The target was a YwqK family antitoxin from a Marinimicrobia bacterium, possibly a single domain of the full protein.

Target sequence: MTVQKFVRENQYDGIIKVHYSDSQLKSMRKYSNGKKYGKHEGWWPNGNKRYTYYFKEDQSVGQHFQWHSNGQLFSLKNFKNGLESGEQKAWDQNGNLMYKYIYHDGRKYGIQGSVVCNGMNELAEQN

The binder was a nanobody of 113 residues, numbered here sequentially along the chain rather than by an antibody scheme.

Starting sequence: QVQLVESGGGLVQPGRSLRLSCAASGYSIDPFISAWYRQAPGKQRELVASINVNGRTNYADSVKGRFTISRDNGKNTVYLQMNSLKPEDTAVYYCNVGRNEYWGQGTQVTVSS

Folding the sequences together gives this model.
Amino acid sequence: MTVQKFVRENQYDGIIKVHYSDSQLKSMRKYSNGKKYGKHEGWWPNGNKRYTYYFKEDQSVGQHFQWHSNGQLFSLKNFKNGLESGEQKAWDQNGNLMYKYIYHDGRKYGIQGSVVCNGMNELAEQN
Amino acid sequence: QVQLVESGGGLVQPGRSLRLSCAASGYSIDPFISAWYRQAPGKQRELVASINVNGRTNYADSVKGRFTISRDNGKNTVYLQMNSLKPEDTAVYYCNVGRNEYWGQGTQVTVSS
């Protein structure tokens, strides 16, 4: 919380590292002129990777990853100019695919590959 | 579309080495945990080795010091170097990426005099 205020108010240029306690790294984030840019990384207390994000002028770009604390991939999201673009996937702690969405021409498609919101309220339906 | 293909299995004498390879196609293995499992006849499938995104590895006690998991992201391939093989290592070895997400078909390793 205070880190974001410091960065913006000071037009910060550089890398900010945050630690859990001793020397165990929690996050490493890069800023230019008070805006996020480049690779941002975070780790769980057990040292496993927690996230990898990419930014350009505070906007999400490229592939963003999040992991469960057990090392399994939790989320893969694709971004272009701060917006989700292309395939978005999430997995549970056992590696079972929970969700898959594709953004195409501003529309969101589920696993069935149709129109935005198709099946969004049908997560409880039977196969 | 998405495939994991194991190779490198075979019949070898005790004390010899084998190197298993698992080539992935249709997706990048980079963000996934990778693992090798094995299943001997009449036994449950067991974890042999795993490697996470950080490069942190875990091994079954029965293979520590003899087996090494590694991966080459440029070749999209996971390896298991198996040294000092014992008859107890005889099993079908399975490549796994993303825990329950992707599995190979398995490759037989037989260690016998």
């Amino acid at each position: 919380m205070t880190v974001q205020k410091f960065v913006r108010e000071n037009q910060y240029d550089g890398i900010i590292k945050v630690h859990y306690s001793d020397s165990q790294l929690k996050s490493m984030r890069k800023y230019s002129n008070g805006k996020k840019y480049g690779k941002h990384e975070g780790w769980w207390p057990n040292g496993n990777k927690r996230y990898t994000y990419y930014f350009k002028e505070d906007q999400s770009v490229g592939q963003h990853f999040q992991w469960h604390s057990n090392g399994q991939l939790f989320s893969l999201k694709n971004f272009k100019n701060g917006l989700e673009s292309g395939e978005q996937k999430a997995w549970d702690q056992n590696g079972n695919l929970m969700y898959k969405y594709i953004y195409h021409d501003g529309r969101k498609y589920g696993i069935q590959g149709s129109v935005v919101c198709n099946g969004m309220n049908e997560l409880a339906e039977q196969n | 579309q998405v495939q994991l293909v194991e190779s490198g299995g075979g019949l070898v004498q005790p004390g010899r080495s084998l190197r298993l390879s698992c080539a992935a196609s249709g997706y990048s293995i980079d963000p996934f945990i990778s693992a090798w499992y094995r299943q001997a006849p009449g036994k449950q499938r067991e974890l042999v080795a795993s490697i996470n995104v950080n490069g942190r590895t875990n091994y079954a006690d029965s293979v520590k010091g003899r087996f090494t998991i590694s991966r080459d992201n440029g070749k999209n391939t996971v390896y298991l170097q198996m040294n000092s093989l014992k008859p107890e290592d005889t099993a079908v070895y399975y490549c796994n990426v993303g825990r329950n997400e992707y599995w190979g078909q398995g490759t037989q390793v037989t260690v016998s005099s």

The site on the target combined strand residues W43, F65, W67, K89 and W91 with three loop segments: N46 to K49, N70 to L73 and Q93 to G95. All structures, and all judgments of whether a change helped or hurt binding, came from computation rather than measurement. Each candidate was built on the current lead, initially the starting sequence.

The first candidate carried V53L in the binder's CDR2, where valine rested against the target's K49 and W67. Versus the current lead, it was predicted to bind far worse. No reliable placement on the target emerged. Leucine is also hydrophobic, but it is longer and branches farther from the backbone, so its shape may have suited this spot poorly.

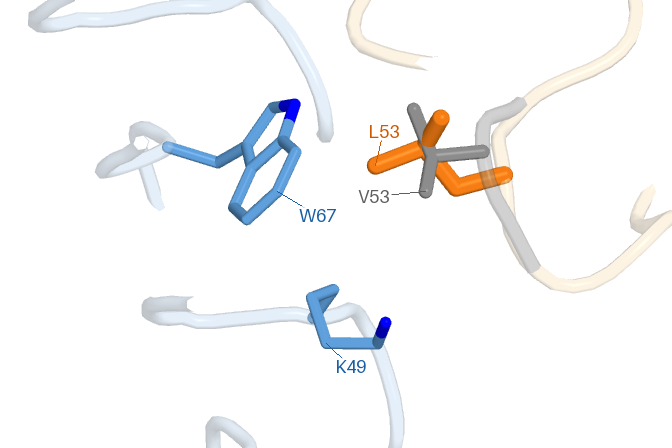
V53L beside target K49 and W67, with the old side chain gray, the new one orange and target residues blue. The close-ups each come from a single predicted structure, whose polar contacts are dashed; the text follows the consensus of the predictions, so the two can differ.

The next candidate combined P31I in CDR1 with N54W and R56H in CDR2. P31 had touched the target's F65 and L73 and hydrogen-bonded through its backbone to W67. N54 had bonded to the backbone of target G47 and K49, and R56 to N48 and the backbone of N46. Once these changes were made, the binder was expected to grip far more loosely. Its position became uncertain, and no single change could be blamed.

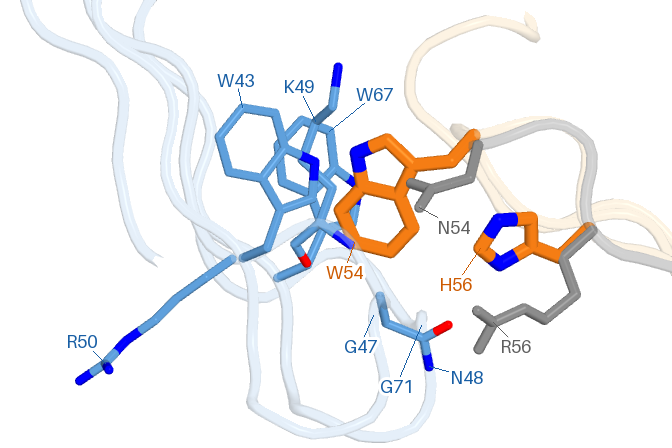
N54W and R56H, overlaid on the earlier pose, near target G47, N48 and K49.

F32Y added a hydroxyl to a CDR1 ring that lay against the target's L73 and W91. The computed effect on binding was a decrease. Tyrosine kept L73 but lost W91, and in CDR3 both N100 and E101 lost backbone hydrogen bonds, to target N94 and G95 respectively. The hydroxyl probably fitted badly in this hydrophobic patch.

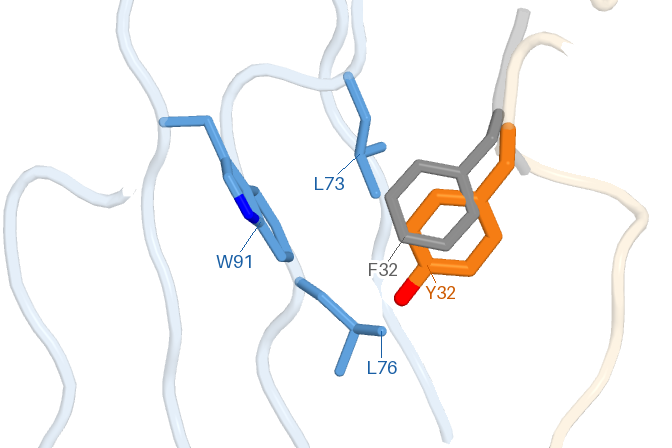
F32Y with target L73, L76 and W91.

R99E reversed the charge of a CDR3 residue that leaned on the target's Q72 and N94. Against the current lead, predicted binding was far worse, and the complex could not be modelled with confidence. Glutamate may have offered too little nonpolar surface, or brought a negative charge too close to the target's backbone carbonyls.

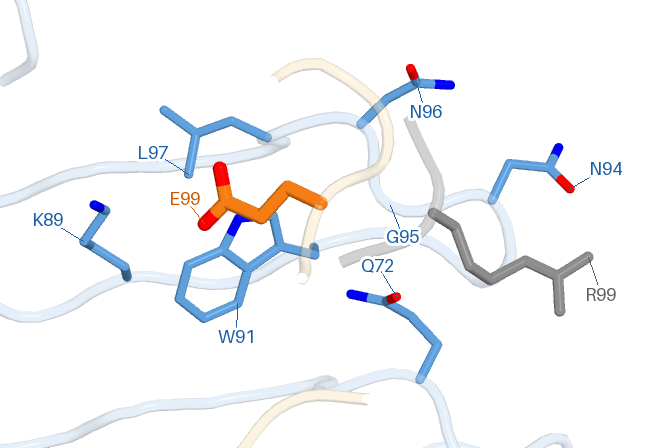
R99E, overlaid on the earlier pose, near target Q72, N94 and G95.

G98S placed a side chain at a CDR3 position that had only grazed the target's Q72, N94 and G95. With this change, the binder was expected to hold the target more tightly. Serine formed a hydrogen bond to Q72, and binder Y27 gained one to target E87, although E101 lost its backbone bond to G95. A small hydroxyl apparently reached a polar partner that glycine could not. This candidate became the current lead.

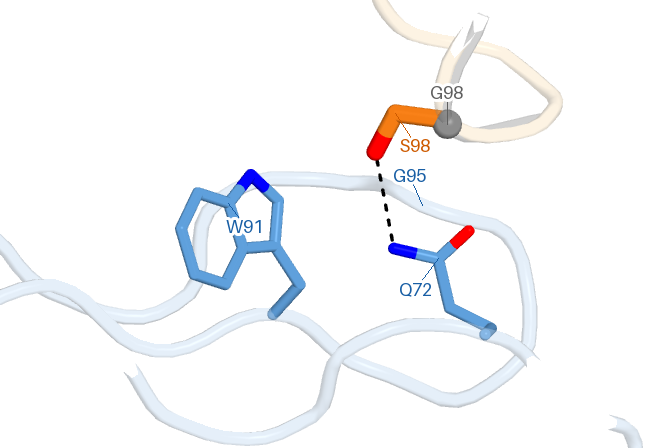
G98S with target Q72, W91 and G95.

R56H was then tested alone, replacing the arginine that bonded to target N48 and the N46 backbone. The calculated result was a drop in binding. Histidine scarcely reached N48, and the binder shifted. P31 gained contact with target W67 and R99 a bond to the N94 backbone, but the bonds from N52 to target N48, N54 to G47 and S98 to Q72 disappeared. In this setting, the shorter side chain seemed unable to sustain the surrounding network.

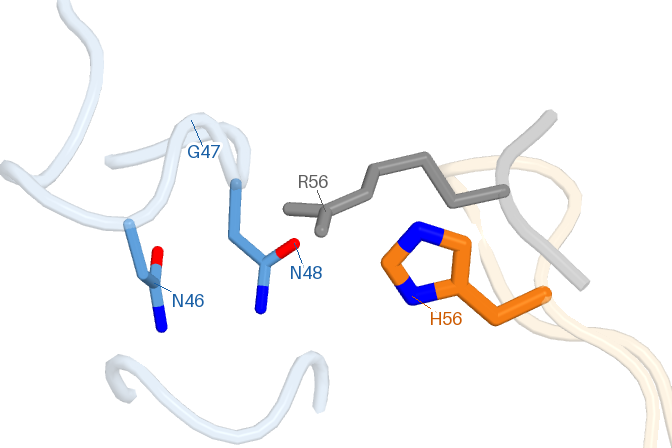
R56H with target N46, G47 and N48.

Another candidate joined F32T, R56T and E101Q. F32 had contacted target L73 and W91, and R56 had bonded to N46 and N48. In the current lead, E101 formed a salt bridge with target K89 and both touched and hydrogen-bonded to W91. The candidate was predicted to bind far worse and had no dependable pose. Losing a ring, a long hydrogen-bond donor and a negative charge together plausibly weakened all three loops.

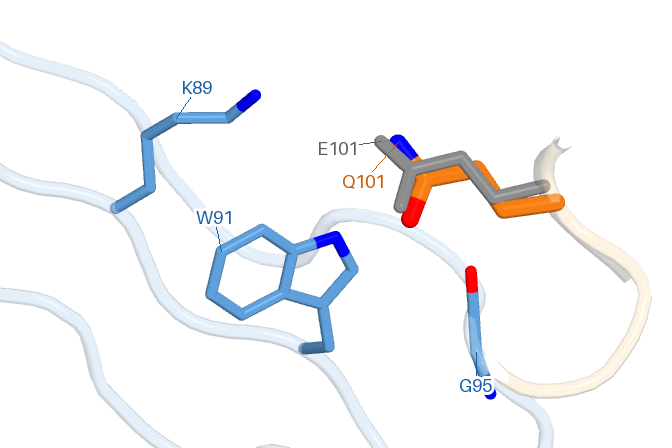
E101Q, overlaid on the earlier pose, near target K89, W91 and G95.

N100K altered a CDR3 asparagine that nestled against target N94 and made hydrogen bonds to its backbone. Once it was made, the modelled grip was much looser. Lysine merely brushed N94, G95 and N96, and a new contact between binder I33 and target G71 did not compensate. A short amide probably matched this loop better than a long, flexible cation.

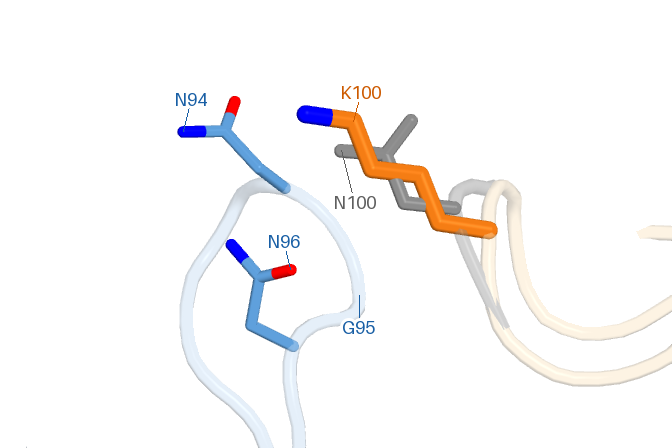
N100K with target N94, G95 and N96.

N52Y, S98T and E101Q came next, changing the binder's hydrogen-bond partners for target N48, Q72 and W91, respectively, along with the salt bridge to K89. The computed effect was a large decrease in binding. No trustworthy arrangement was found, so crowding by the larger residues could not be separated from loss of the charge.

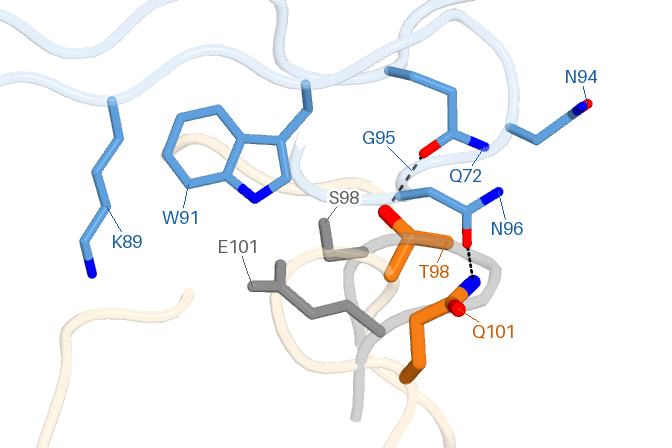
S98T and E101Q near target Q72, K89 and W91.

P31G, F32N and N54D changed the CDR1 pair that covered target F65, L73 and W91, together with the asparagine bonded to the G47 and K49 backbone. Relative to the current lead, the candidate was predicted to bind far worse, and its placement was unresolved. Glycine and asparagine offer little hydrophobic surface, and aspartate lacks asparagine's side-chain hydrogen-bond donor; any of these could have mattered.

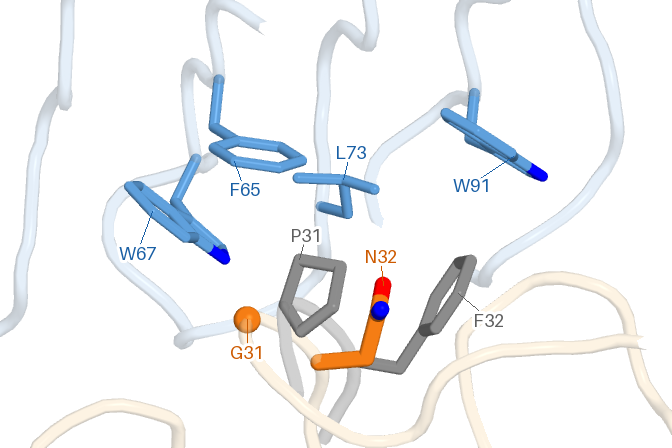
P31G and F32N, overlaid on the earlier pose, near target F65, W67, L73 and W91.

R99I replaced an arginine that lay against target Q72 and N94 and, in the current lead, also bonded to the N70 backbone. With isoleucine in place, a tighter grip was expected. The bond to N70 vanished, while both packing contacts remained. Together with R99E, this suggested that nonpolar surface mattered more here than positive charge. The change was carried forward alongside G98S.

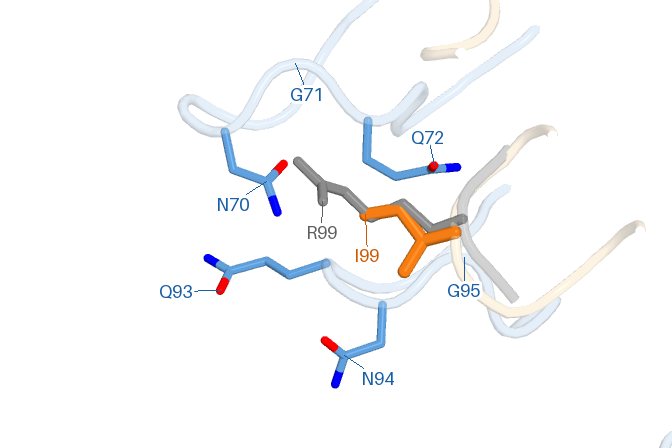
R99I with target N70, Q72 and N94.

The following candidate carried F32P, S98G and E101T. F32 had sat against target L73 and W91, S98 had bonded to Q72, and E101 had touched and bonded to W91. Computed binding fell sharply. The nanobody took a different pose, with P32 against target K49 and W67, the G98 backbone bonded to W67, and T101 touching W91 without a hydrogen bond. Too few of the original anchors may have remained to fix its orientation.

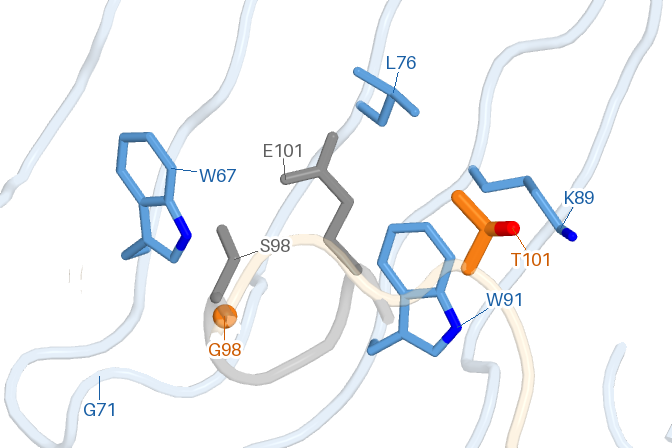
E101T and S98G, with the old binder overlaid on the new pose, near target W67, K89 and W91.

Y27I, N52V and R56H were introduced together. Y27, in CDR1, now only skimmed target E87 and K89. N52 bonded to N48, while R56 touched G47 and bonded to N46 and N48. Versus the current lead, this candidate was predicted to bind better, and it became the new lead.

I27 made no lasting contact, V52 settled against target G71, and H56 kept the G47 contact and the N48 bond. N54 lay against N48 and K49, and the I99 backbone gained a bond to Q72, although N100 lost part of its hold on N94. Since R56H alone had been unfavorable in an earlier lead, its effect probably depended on the surrounding residues. None of the three changes could be credited individually.

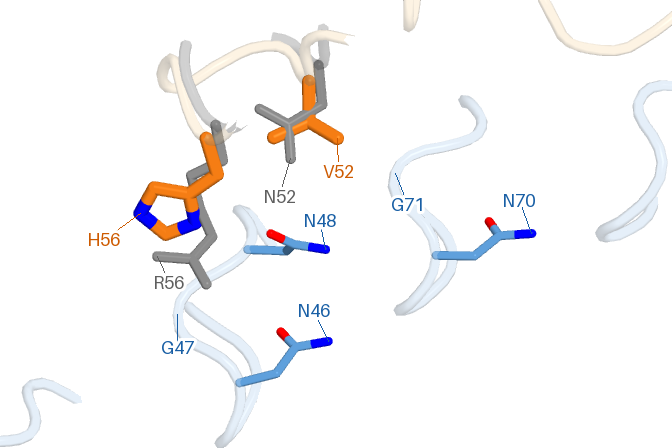
R56H and N52V with target G47, N48 and G71.

N54Y put an aromatic ring in place of the asparagine that bonded to the target's G47 and K49 backbone and touched N48 and K49. Once it was made, the binder was expected to hold on far more weakly. Tyrosine touched K49 and bonded to it and to E41, but lost the backbone bonds. These new interactions apparently could not replace a compact amide fitted to the loop.

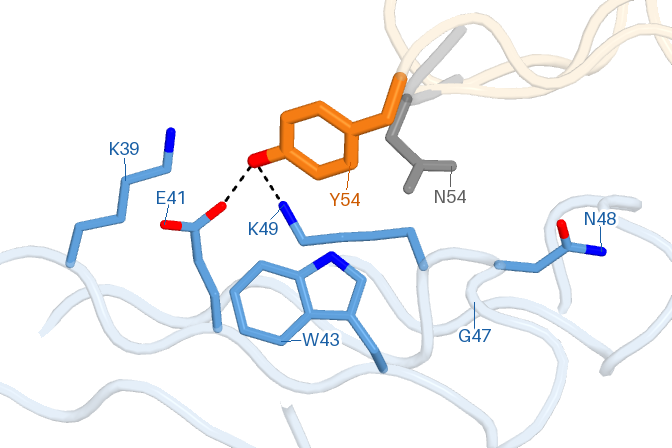
N54Y with target E41, G47, N48 and K49.

P31N, I99K and Y102F formed another candidate. P31 had engaged target F65, L73 and W67; I99 had rested on Q72 and N94, with a backbone bond to Q72; and Y102, in CDR3, had been only marginally in contact with K89. The calculated effect was a large loss of binding. N31 retained only F65, K99 kept its packing but not the bond, and F102 had no stable contact. Replacing two nonpolar residues with polar ones was a plausible cause, though neither change was tested alone.

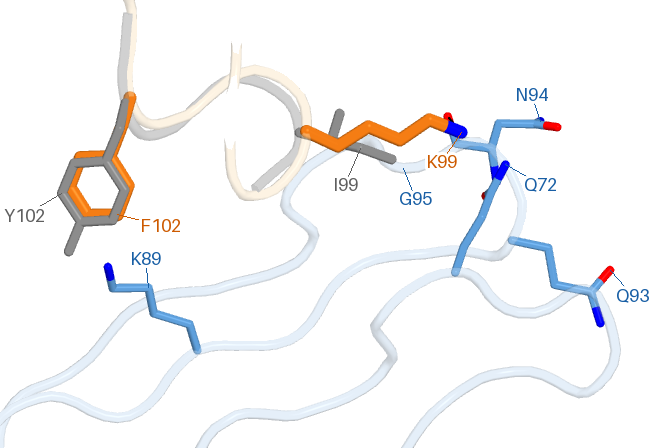
I99K and Y102F, with the old binder overlaid on the new pose, near target Q72, K89 and N94.

V53F enlarged the valine that sat against target K49 and W67. Compared with the current lead, it was predicted to bind worse. Phenylalanine still touched both residues, but the neighboring N54 lost its packing and backbone bond with K49. As with leucine, extra bulk seemed unwelcome, here perhaps because it pushed CDR2 away from the target loop.

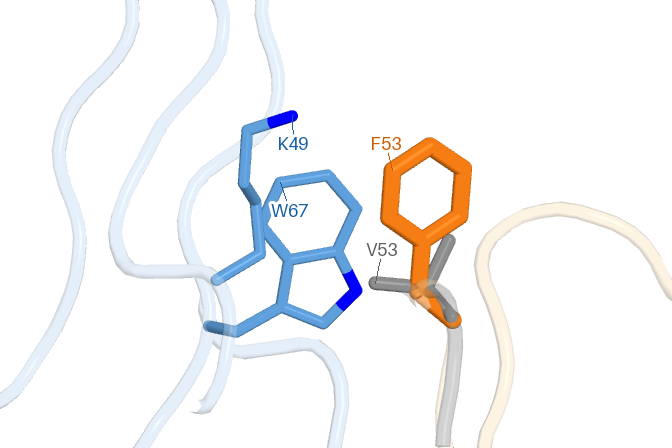
V53F with target K49 and W67.

The best design overall therefore carried Y27I, N52V, R56H, G98S and R99I. It was predicted to bind far better than the starting nanobody, with a confidently modelled interface.

Final sequence: QVQLVESGGGLVQPGRSLRLSCAASGISIDPFISAWYRQAPGKQRELVASIVVNGHTNYADSVKGRFTISRDNGKNTVYLQMNSLKPEDTAVYYCNVSINEYWGQGTQVTVSS

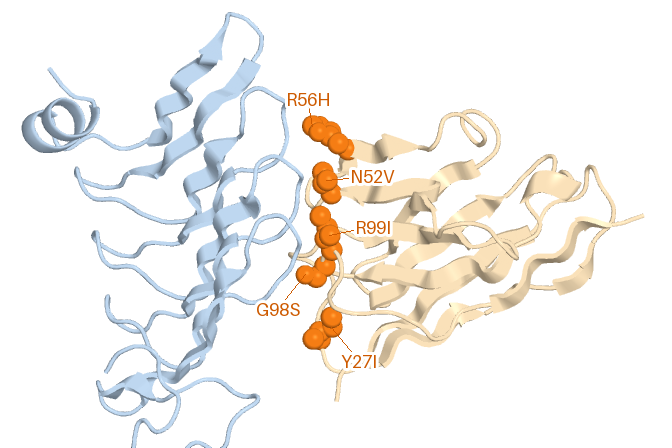
The whole final complex, with the target pale blue, the binder pale orange and side chains that differ from the start as orange spheres.

For this target, the predictions favored a closely fitted hydrophobic center bordered by small hydrogen-bonding residues. Binder P31 and F32 covered target F65, L73 and W91, I33 and V52 met G71, and a compact valine at 53 suited K49 and W67. The target's G47 to K49 segment was best served by an asparagine at binder position 54, with a hydrogen-bond partner for N48 at 56, where histidine was favored only alongside other changes. In CDR3, the models preferred serine at 98 to bond with target Q72, nonpolar isoleucine at 99 against Q72 and N94, and asparagine at 100 for the N94 backbone. Glutamate at 101 engaged W91, although it was never changed alone. The predictions argued against larger residues at 53 and 54, a hydroxyl on the ring at 32, a negative charge at 99 and lysine at 100.